Student: The target is a stress-response A/B barrel domain-containing protein from Flavobacteriaceae: MQRRNFITGTAAAALASGILSKTVIDEIAPAKQFYNHYLLFWLKKDLTAQEVANFPQFFEELGKLPYLKSIHYGGPANSSPRKVLDNSFSYNVVMTFDSLEDLETYGKLPKHLEIVKKYSVYWDKMQVHDSVLK

The starting nanobody, numbered sequentially along its chain, is: QVKLEESGGGLVQAGRSLRLSCAASEHLLNYLYTGWFRQAPGKERESVAVILSADGYTSYADSVKGRFTISRDNAKKTLYLQMNSLKPEDTAVYYCAAEGARYGSGMSWGQGTQVTVSS

Modelled complex:
């Protein structure tokens, strides 16, 4: 998205000459891309209450690792039902990265592999969607 | 802030039943799960029963399976714990809890209701 402060006349020239202002720089810079690492989890149906209550710690531990731009986790929204709406998952997580290299480096971290192994016994199924967004 | 208020605790004889209620200030489906926890004197708080918001799946501690039933009334924003065949070992403060979805936010807790089971 390009955004510029559009001033005509002498004031616009002074802004342009003074700094190559934030507004001008924003117009020149390419649109920022980022990468979304989106996971869906279906928990096992034989977990104890303590295991179910403990599962969110998986995402808390993942969020402490480097290379990650942001992490948010949750479950199906309480939105109005639709035929195309798949609310069958237990938990989901949205992780964002500034580059594909960061996403791939994050996934190979020894600590990341350790955390995944620790919690993988909690789910029957998981699904991953990697995408580029702007 | 989310408010959770427990009620229904008290003194009860072993073998009898008790029903706990938890009134929430928000719709129960706004959480990842809601549930009941308990803490006996000198012990760590333990999960007793949980119900997932997504599909209503219920799960229990092994020590209460077959005796306790968690349920909810979404219209009344109320979570229940039916406790049958109570044992002295069930004596504890019982807490209603709800798990938010935000990283680092943790659990919302009620103030607790005492359940004492006499022999």
């Amino acid at each position: 998205m390009q955004r510029r402060n559009f001033i005509t006349g002498t004031a616009a020239a002074a802004l342009a000459s003074g700094i190559l202002s934030k507004t001008v720089i924003d117009e020149i810079a390419p649109a920022k891309q980022f990468y979304n690492h989106y996971l869906l989890f279906w928990l096992k149906k034989d977990l104890t209450a303590q295991e179910v209550a403990n599962f969110p710690q998986f995402f808390e531990e993942l969020g402490k690792l480097p290379y990650l731009k942001s992490i948010h986790y949750g479950g199906p929204a309480n939105s109005s039902p639709r035929k195309v709406l798949d609310n069958s998952f237990s938990y989901n997580v949205v992780m964002t990265f500034d580059s594909l290299e960061d996403l791939e480096t994050y996934g190979k971290l020894p600590k990341h592999l350790e955390i995944v192994k620790k919690y993988s016994v909690y789910w029957d199924k998981m699904q991953v969607h990697d995408s580029v967004l702007k | 802030q989310v408010k959770l208020e427990e009620s229904g605790g008290g003194l009860v004889q072993a073998g009898r039943s008790l029903r706990l209620s938890c009134a929430a200030s928000e719709h129960l489906l706004n959480y990842l799960y809601t549930g009941w926890f308990r803490q006996a004197p000198g012990k760590e708080r333990e999960s007793v029963a949980v119900i997932l918001s997504a599909d209503g799946y219920t799960s229990y501690a092994d020590s209460v399976k077959g005796r306790f039933t968690i349920s909810r009334d979404n219209a009344k924003k109320t979570l229940y714990l039916q406790m049958n065949s109570l044992k002295p070992e069930d004596t504890a403060v019982y807490y209603c809890a709800a798990e938010g979805a935000r990283y680092g936010s943790g659990m919302s807790w009620g103030q607790g209701t005492q359940v004492t089971v006499s022999s």

Tutor: All structures and effects here are computed, and none is measured by experiment.

Student: What does A101->S do in the binder's CDR3?

Tutor: The modelled interface is about as good as before, so the parent stays. A101 only grazes target Y73 and G74, and serine finds no stable partner. Binder Y103 also loses packing against target E60, G63 and Y73, with little net effect.

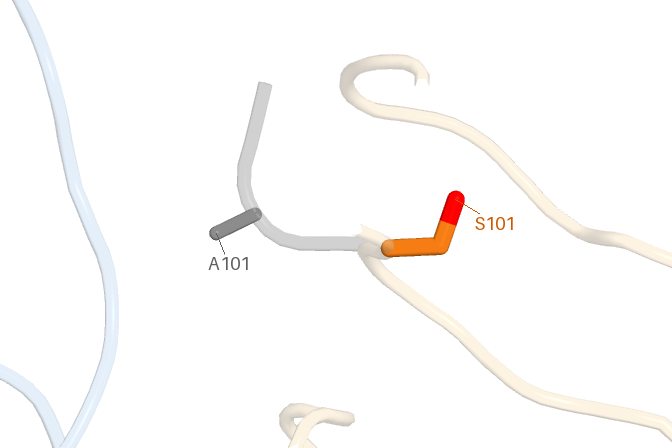
A101->S, with the old binder overlaid on the new pose and no target residue near enough to draw; close-ups show old side chains gray, new ones orange and target residues blue. Here and below, any dashes link polar atoms that lie close in one sampled model; the text counts only contacts that most of the models share.

Student: And S59->N, in CDR2?

Tutor: It is computed to be strongly unfavorable. S59 hydrogen-bonds to the target backbone at L47, T48 and A49, whereas the asparagine candidate has no reliable placement. The longer side chain may not fit so close to that loop.

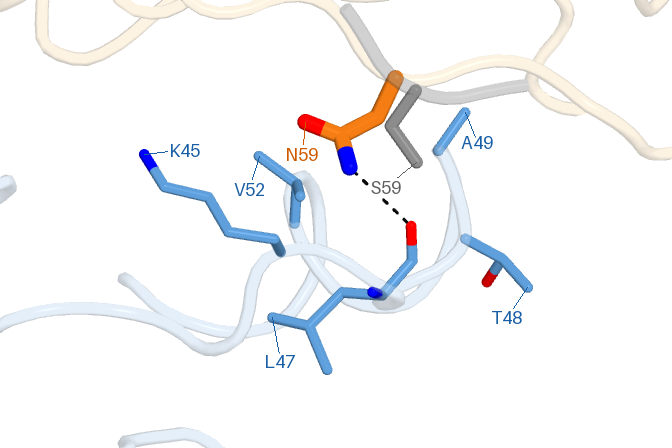
S59->N beside target K45, L47, T48, A49 and V52.

Student: What about L32->Y/Y57->D?

Tutor: The modelled interface deteriorates. In CDR1, L32 rests against target Y73, G74 and Y91, while Y57 in CDR2 lies along target K45 and hydrogen-bonds to its backbone. No dependable pose emerges for the candidate. Crowding at 32 or loss of the ring at 57 could be responsible.

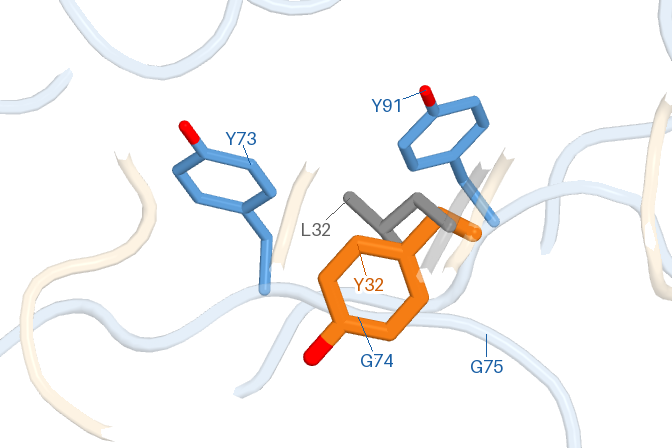
L32->Y with target Y73, G74, G75 and Y91.

Student: How does L32->K/Y57->D/R102->H fare?

Tutor: The modelled interface deteriorates sharply, again without a trustworthy pose. Besides removing the ring at 57, this puts a charge where leucine meets the target's tyrosines, which is plausibly costly. R102, in CDR3, only brushes target Y73 in the parent. The individual effects cannot be separated.

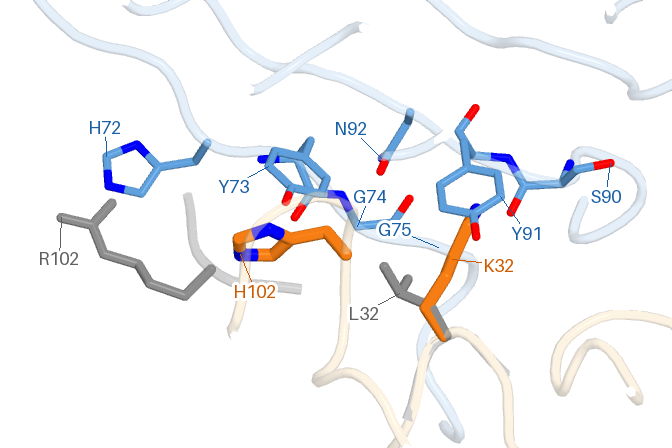
L32->K and R102->H overlaid on the parent's pose, near target H72, Y73, G74, G75 and Y91.

Student: What happens with D55->S in CDR2?

Tutor: This is computed to be favorable, and it becomes the parent. D55 forms a salt bridge with target K45, while serine holds no lasting contact, so the contacts do not explain the gain. Perhaps the bridge fails to repay the cost of drawing a carboxylate away from water.

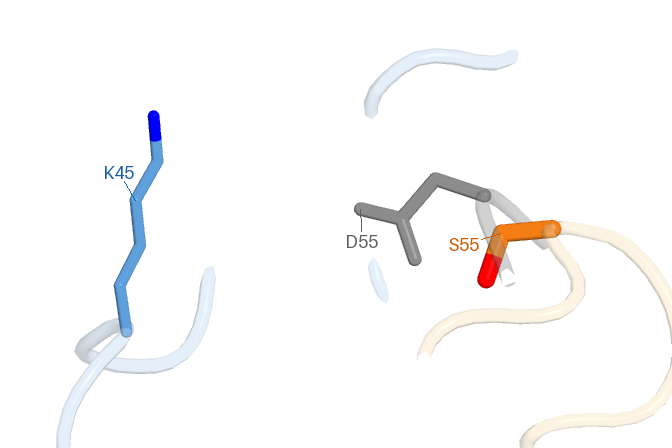
D55->S next to target K45.

Student: On that parent, what of Y57->W/Y103->F?

Tutor: The modelled interface improves, and both mutations carry forward. Tryptophan trades the hydrogen bond to target K45's backbone for packing along L43, K44 and K45. In CDR3, phenylalanine keeps the tyrosine's contacts with target E60, G63, I71 and Y73, suggesting that the hydroxyl is dispensable. Either mutation could supply the gain.

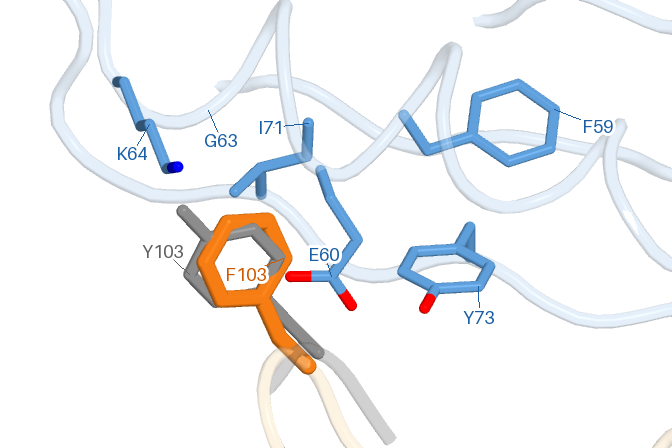
Y103->F among target F59, E60, G63, K64, I71 and Y73.

Student: What does S59->G do?

Tutor: Here it is computed to be highly unfavorable. Serine bonds to the backbone of target L47, T48 and A49 and leans on V52, but glycine hardly reaches them. Framework residue S47 of the binder also loses its backbone hydrogen bond to target Q50. In this parent, nothing seems to replace the hydroxyl's grip.

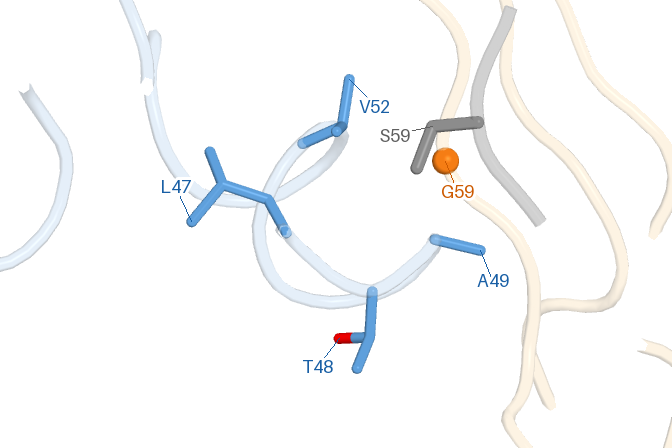
S59->G facing target L47, T48, A49 and V52.

Student: And Y33->K/A54->Y?

Tutor: The modelled interface deteriorates greatly. Y33 in CDR1 covers target A53 and hydrogen-bonds to its backbone, and A54 in CDR2 sits against target P76. The candidate cannot be placed with confidence. Lysine may be a poor substitute for the ring, or tyrosine too bulky beside the proline.

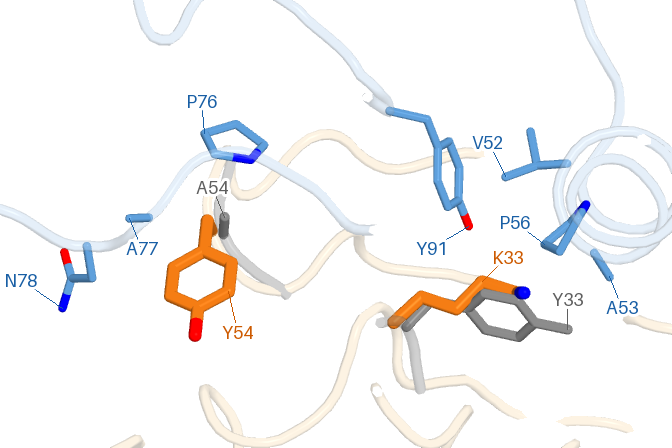
Y33->K and A54->Y with target V52, A53, P56, P76, N78 and Y91.

Student: What comes of L52->V/S59->A/F103->W?

Tutor: Together they are computed to be very unfavorable. In CDR2, residue 52 switches from target S90 to Y91, and alanine at 59 keeps contact with target V52 but loses the hydrogen bonds. Tryptophan reaches target K64 at the expense of Y73, and binder E99 ends up near the like-charged target E60. Any of these could contribute.

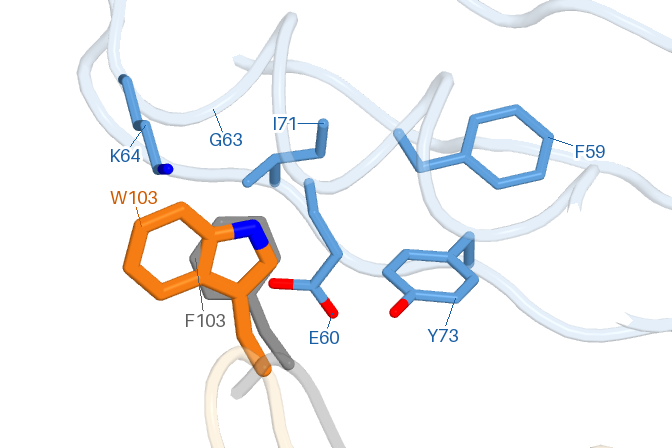
F103->W among target F59, E60, G63, K64, I71 and Y73.

Student: How about V50->F/R102->M?

Tutor: The modelled interface deteriorates severely, leaving no credible pose. V50 in CDR2 nestles against target A49 and V52, where a phenyl ring may lack room. R102 only skims target E60 and Y73, though losing its positive charge might matter too.

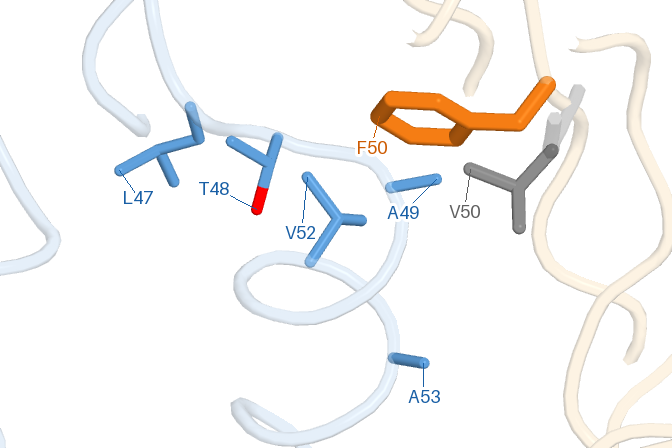
V50->F beside target L47, T48, A49, V52 and A53.

Student: What is the result of A54->G/W57->Y/S59->G?

Tutor: The modelled interface improves greatly, making this the parent. G54 gives up alanine's contact with target P76 and forms a backbone hydrogen bond to N78. Y57 lies against target L43, K44 and V52, bonding to K44's backbone. G59 again loses serine's hydrogen bonds. Elsewhere, binder S55 settles against target P76 and S90, and framework K65 bonds to target D46's backbone, though a few contacts disappear, including binder L32's with G74.

Since S59->G alone is unfavorable in the preceding parent, its effect appears to depend on its neighbors. CDR2 may be seating itself differently, but no single mutation can take the credit.

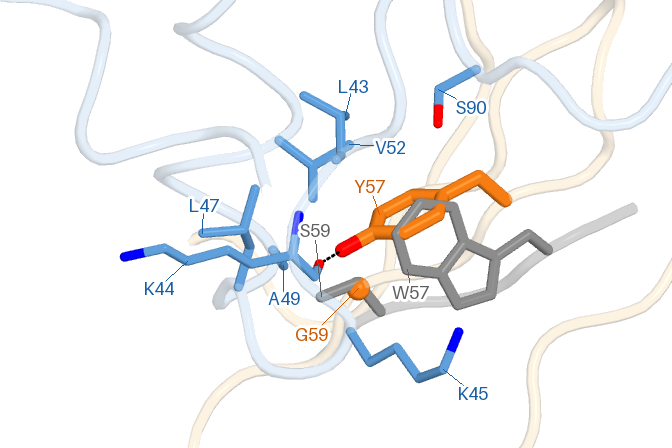
W57->Y and S59->G with target L43, K44, K45, L47, A49, V52 and S90.

Student: What about G59->S/F103->V from there?

Tutor: The pair is computed to be strongly unfavorable. Serine regains its bonds to target L47, T48 and A49, yet binder S55 leaves P76 and S90, and Y57 loses packing with K44. In the parent, F103 spans target N54, P56, Q57 and E60, with a backbone hydrogen bond to Y73. Valine touches only E60, I71 and Y73. The smaller side chain, a shifted CDR2 or both may be responsible.

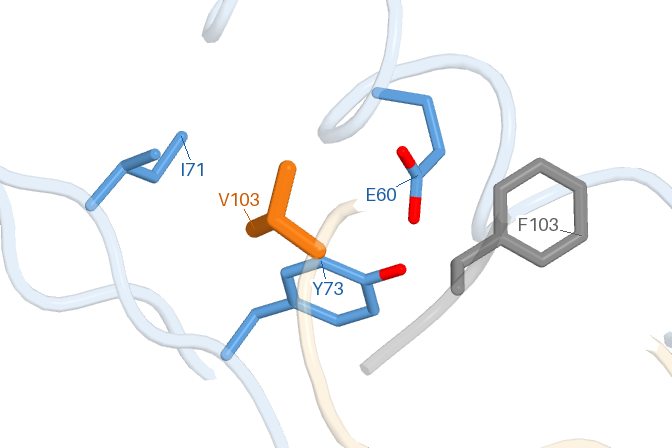
F103->V near target E60, I71 and Y73, with the old binder overlaid on the new pose.

Student: And Y57->I?

Tutor: The modelled interface deteriorates by a wide margin. Isoleucine makes only glancing contact with target L43, K44, K45 and S90, and cannot reproduce tyrosine's hydrogen bond. The contacts of binder S55 and K65 go too, despite some gains in CDR1 and CDR3. Position 57 seems to need an aromatic ring's reach, beyond mere hydrophobicity.

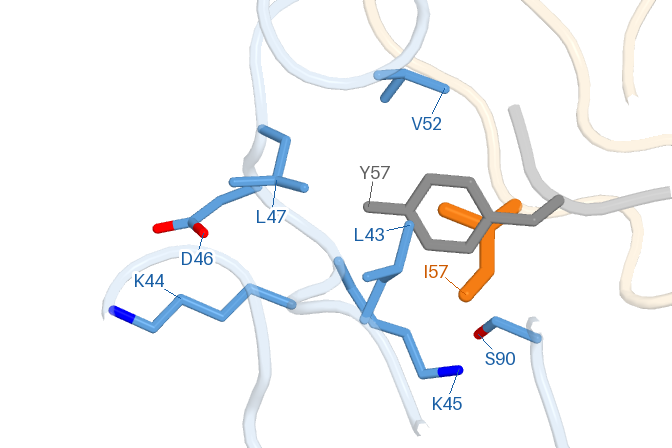
Y57->I with target L43, K44, K45, D46, L47, V52 and S90.

Student: What does S55->D do in this parent?

Tutor: It is computed to be highly unfavorable. Serine fits against target P76 and S90, whereas aspartate just grazes N87 and S88 and does not recover the K45 salt bridge. Binder R102 also loses the parent's salt bridge to target E60, and K65 its bond to D46. In both backgrounds, then, the predictions prefer serine to aspartate.

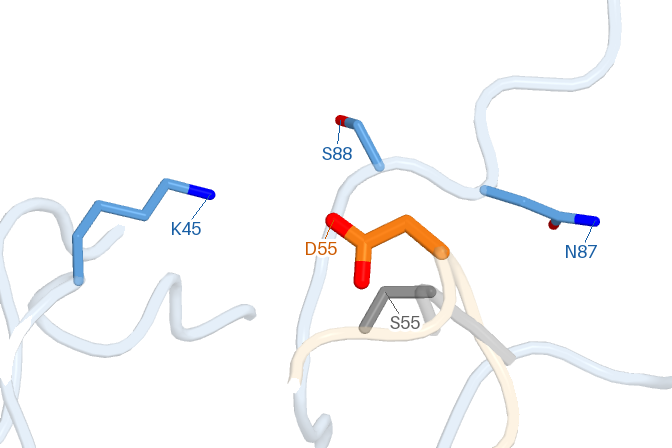
S55->D near target K45, N87 and S88, with the old binder overlaid on the new pose.

Student: How does L32->R/Y33->L/S55->R turn out?

Tutor: The modelled interface deteriorates. R32 exchanges leucine's packing with target P56 and Y73 for hydrogen bonds to Y91 and the A53 backbone. L33 still touches A53 but lacks tyrosine's bond. R55 moves from target P76 and S90 to N87 and S88, bonding to N87's backbone. Binder R102's salt bridge is lost, as is Y57's packing with K44. The new polar contacts apparently do not repay these losses.

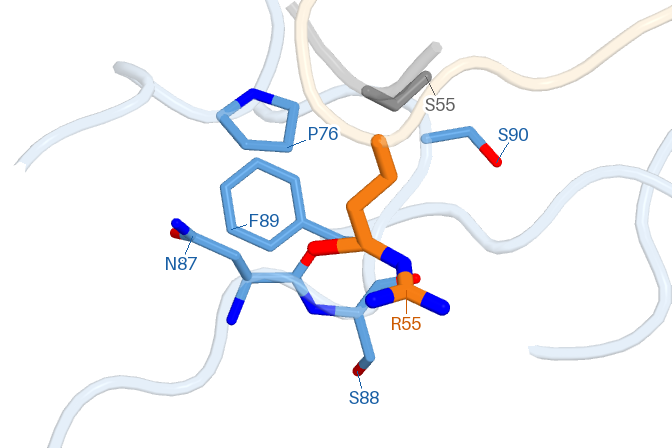
S55->R with target P76, N87, S88, F89 and S90.

Student: Which design is best overall?

Tutor: The one from A54->G/W57->Y/S59->G. Relative to the start it carries A54->G/D55->S/S59->G/Y103->F, and its confidently modelled interface is greatly improved: QVKLEESGGGLVQAGRSLRLSCAASEHLLNYLYTGWFRQAPGKERESVAVILSGSGYTGYADSVKGRFTISRDNAKKTLYLQMNSLKPEDTAVYYCAAEGARFGSGMSWGQGTQVTVSS

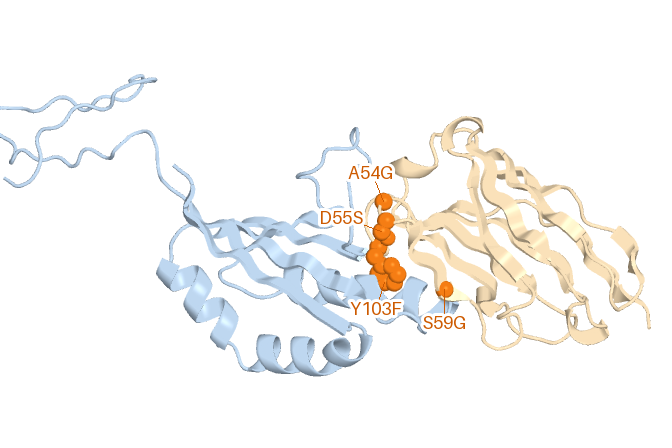
The final complex, with the target pale blue, the binder pale orange and side chains that differ from the start as orange spheres.

Student: What does this target want from a binder?

Tutor: The predictions favor an aromatic residue at binder position 57, against target L43 and K44, and small residues nearby: serine at 55 by P76 and S90, and glycine at 54 by N78. Glycine at 59 is favored only alongside G54 and Y57; in the earlier parents, every candidate replacing that serine is unfavorable.

The best design also sets F103 against target P56 through E60, L32 against P56 and Y73, Y33 on A53, and the compact V50 and L52 against V52. R102 pairs with target E60, while framework Y60 and K65 bond to the backbone at A49 and D46.

The predictions argue against aspartate at 55, isoleucine at 57 and asparagine at 59. Charge at 32 or 33, bulk at 50 or 54, and valine or tryptophan at 103 also look risky, although those appear only in combination with other mutations.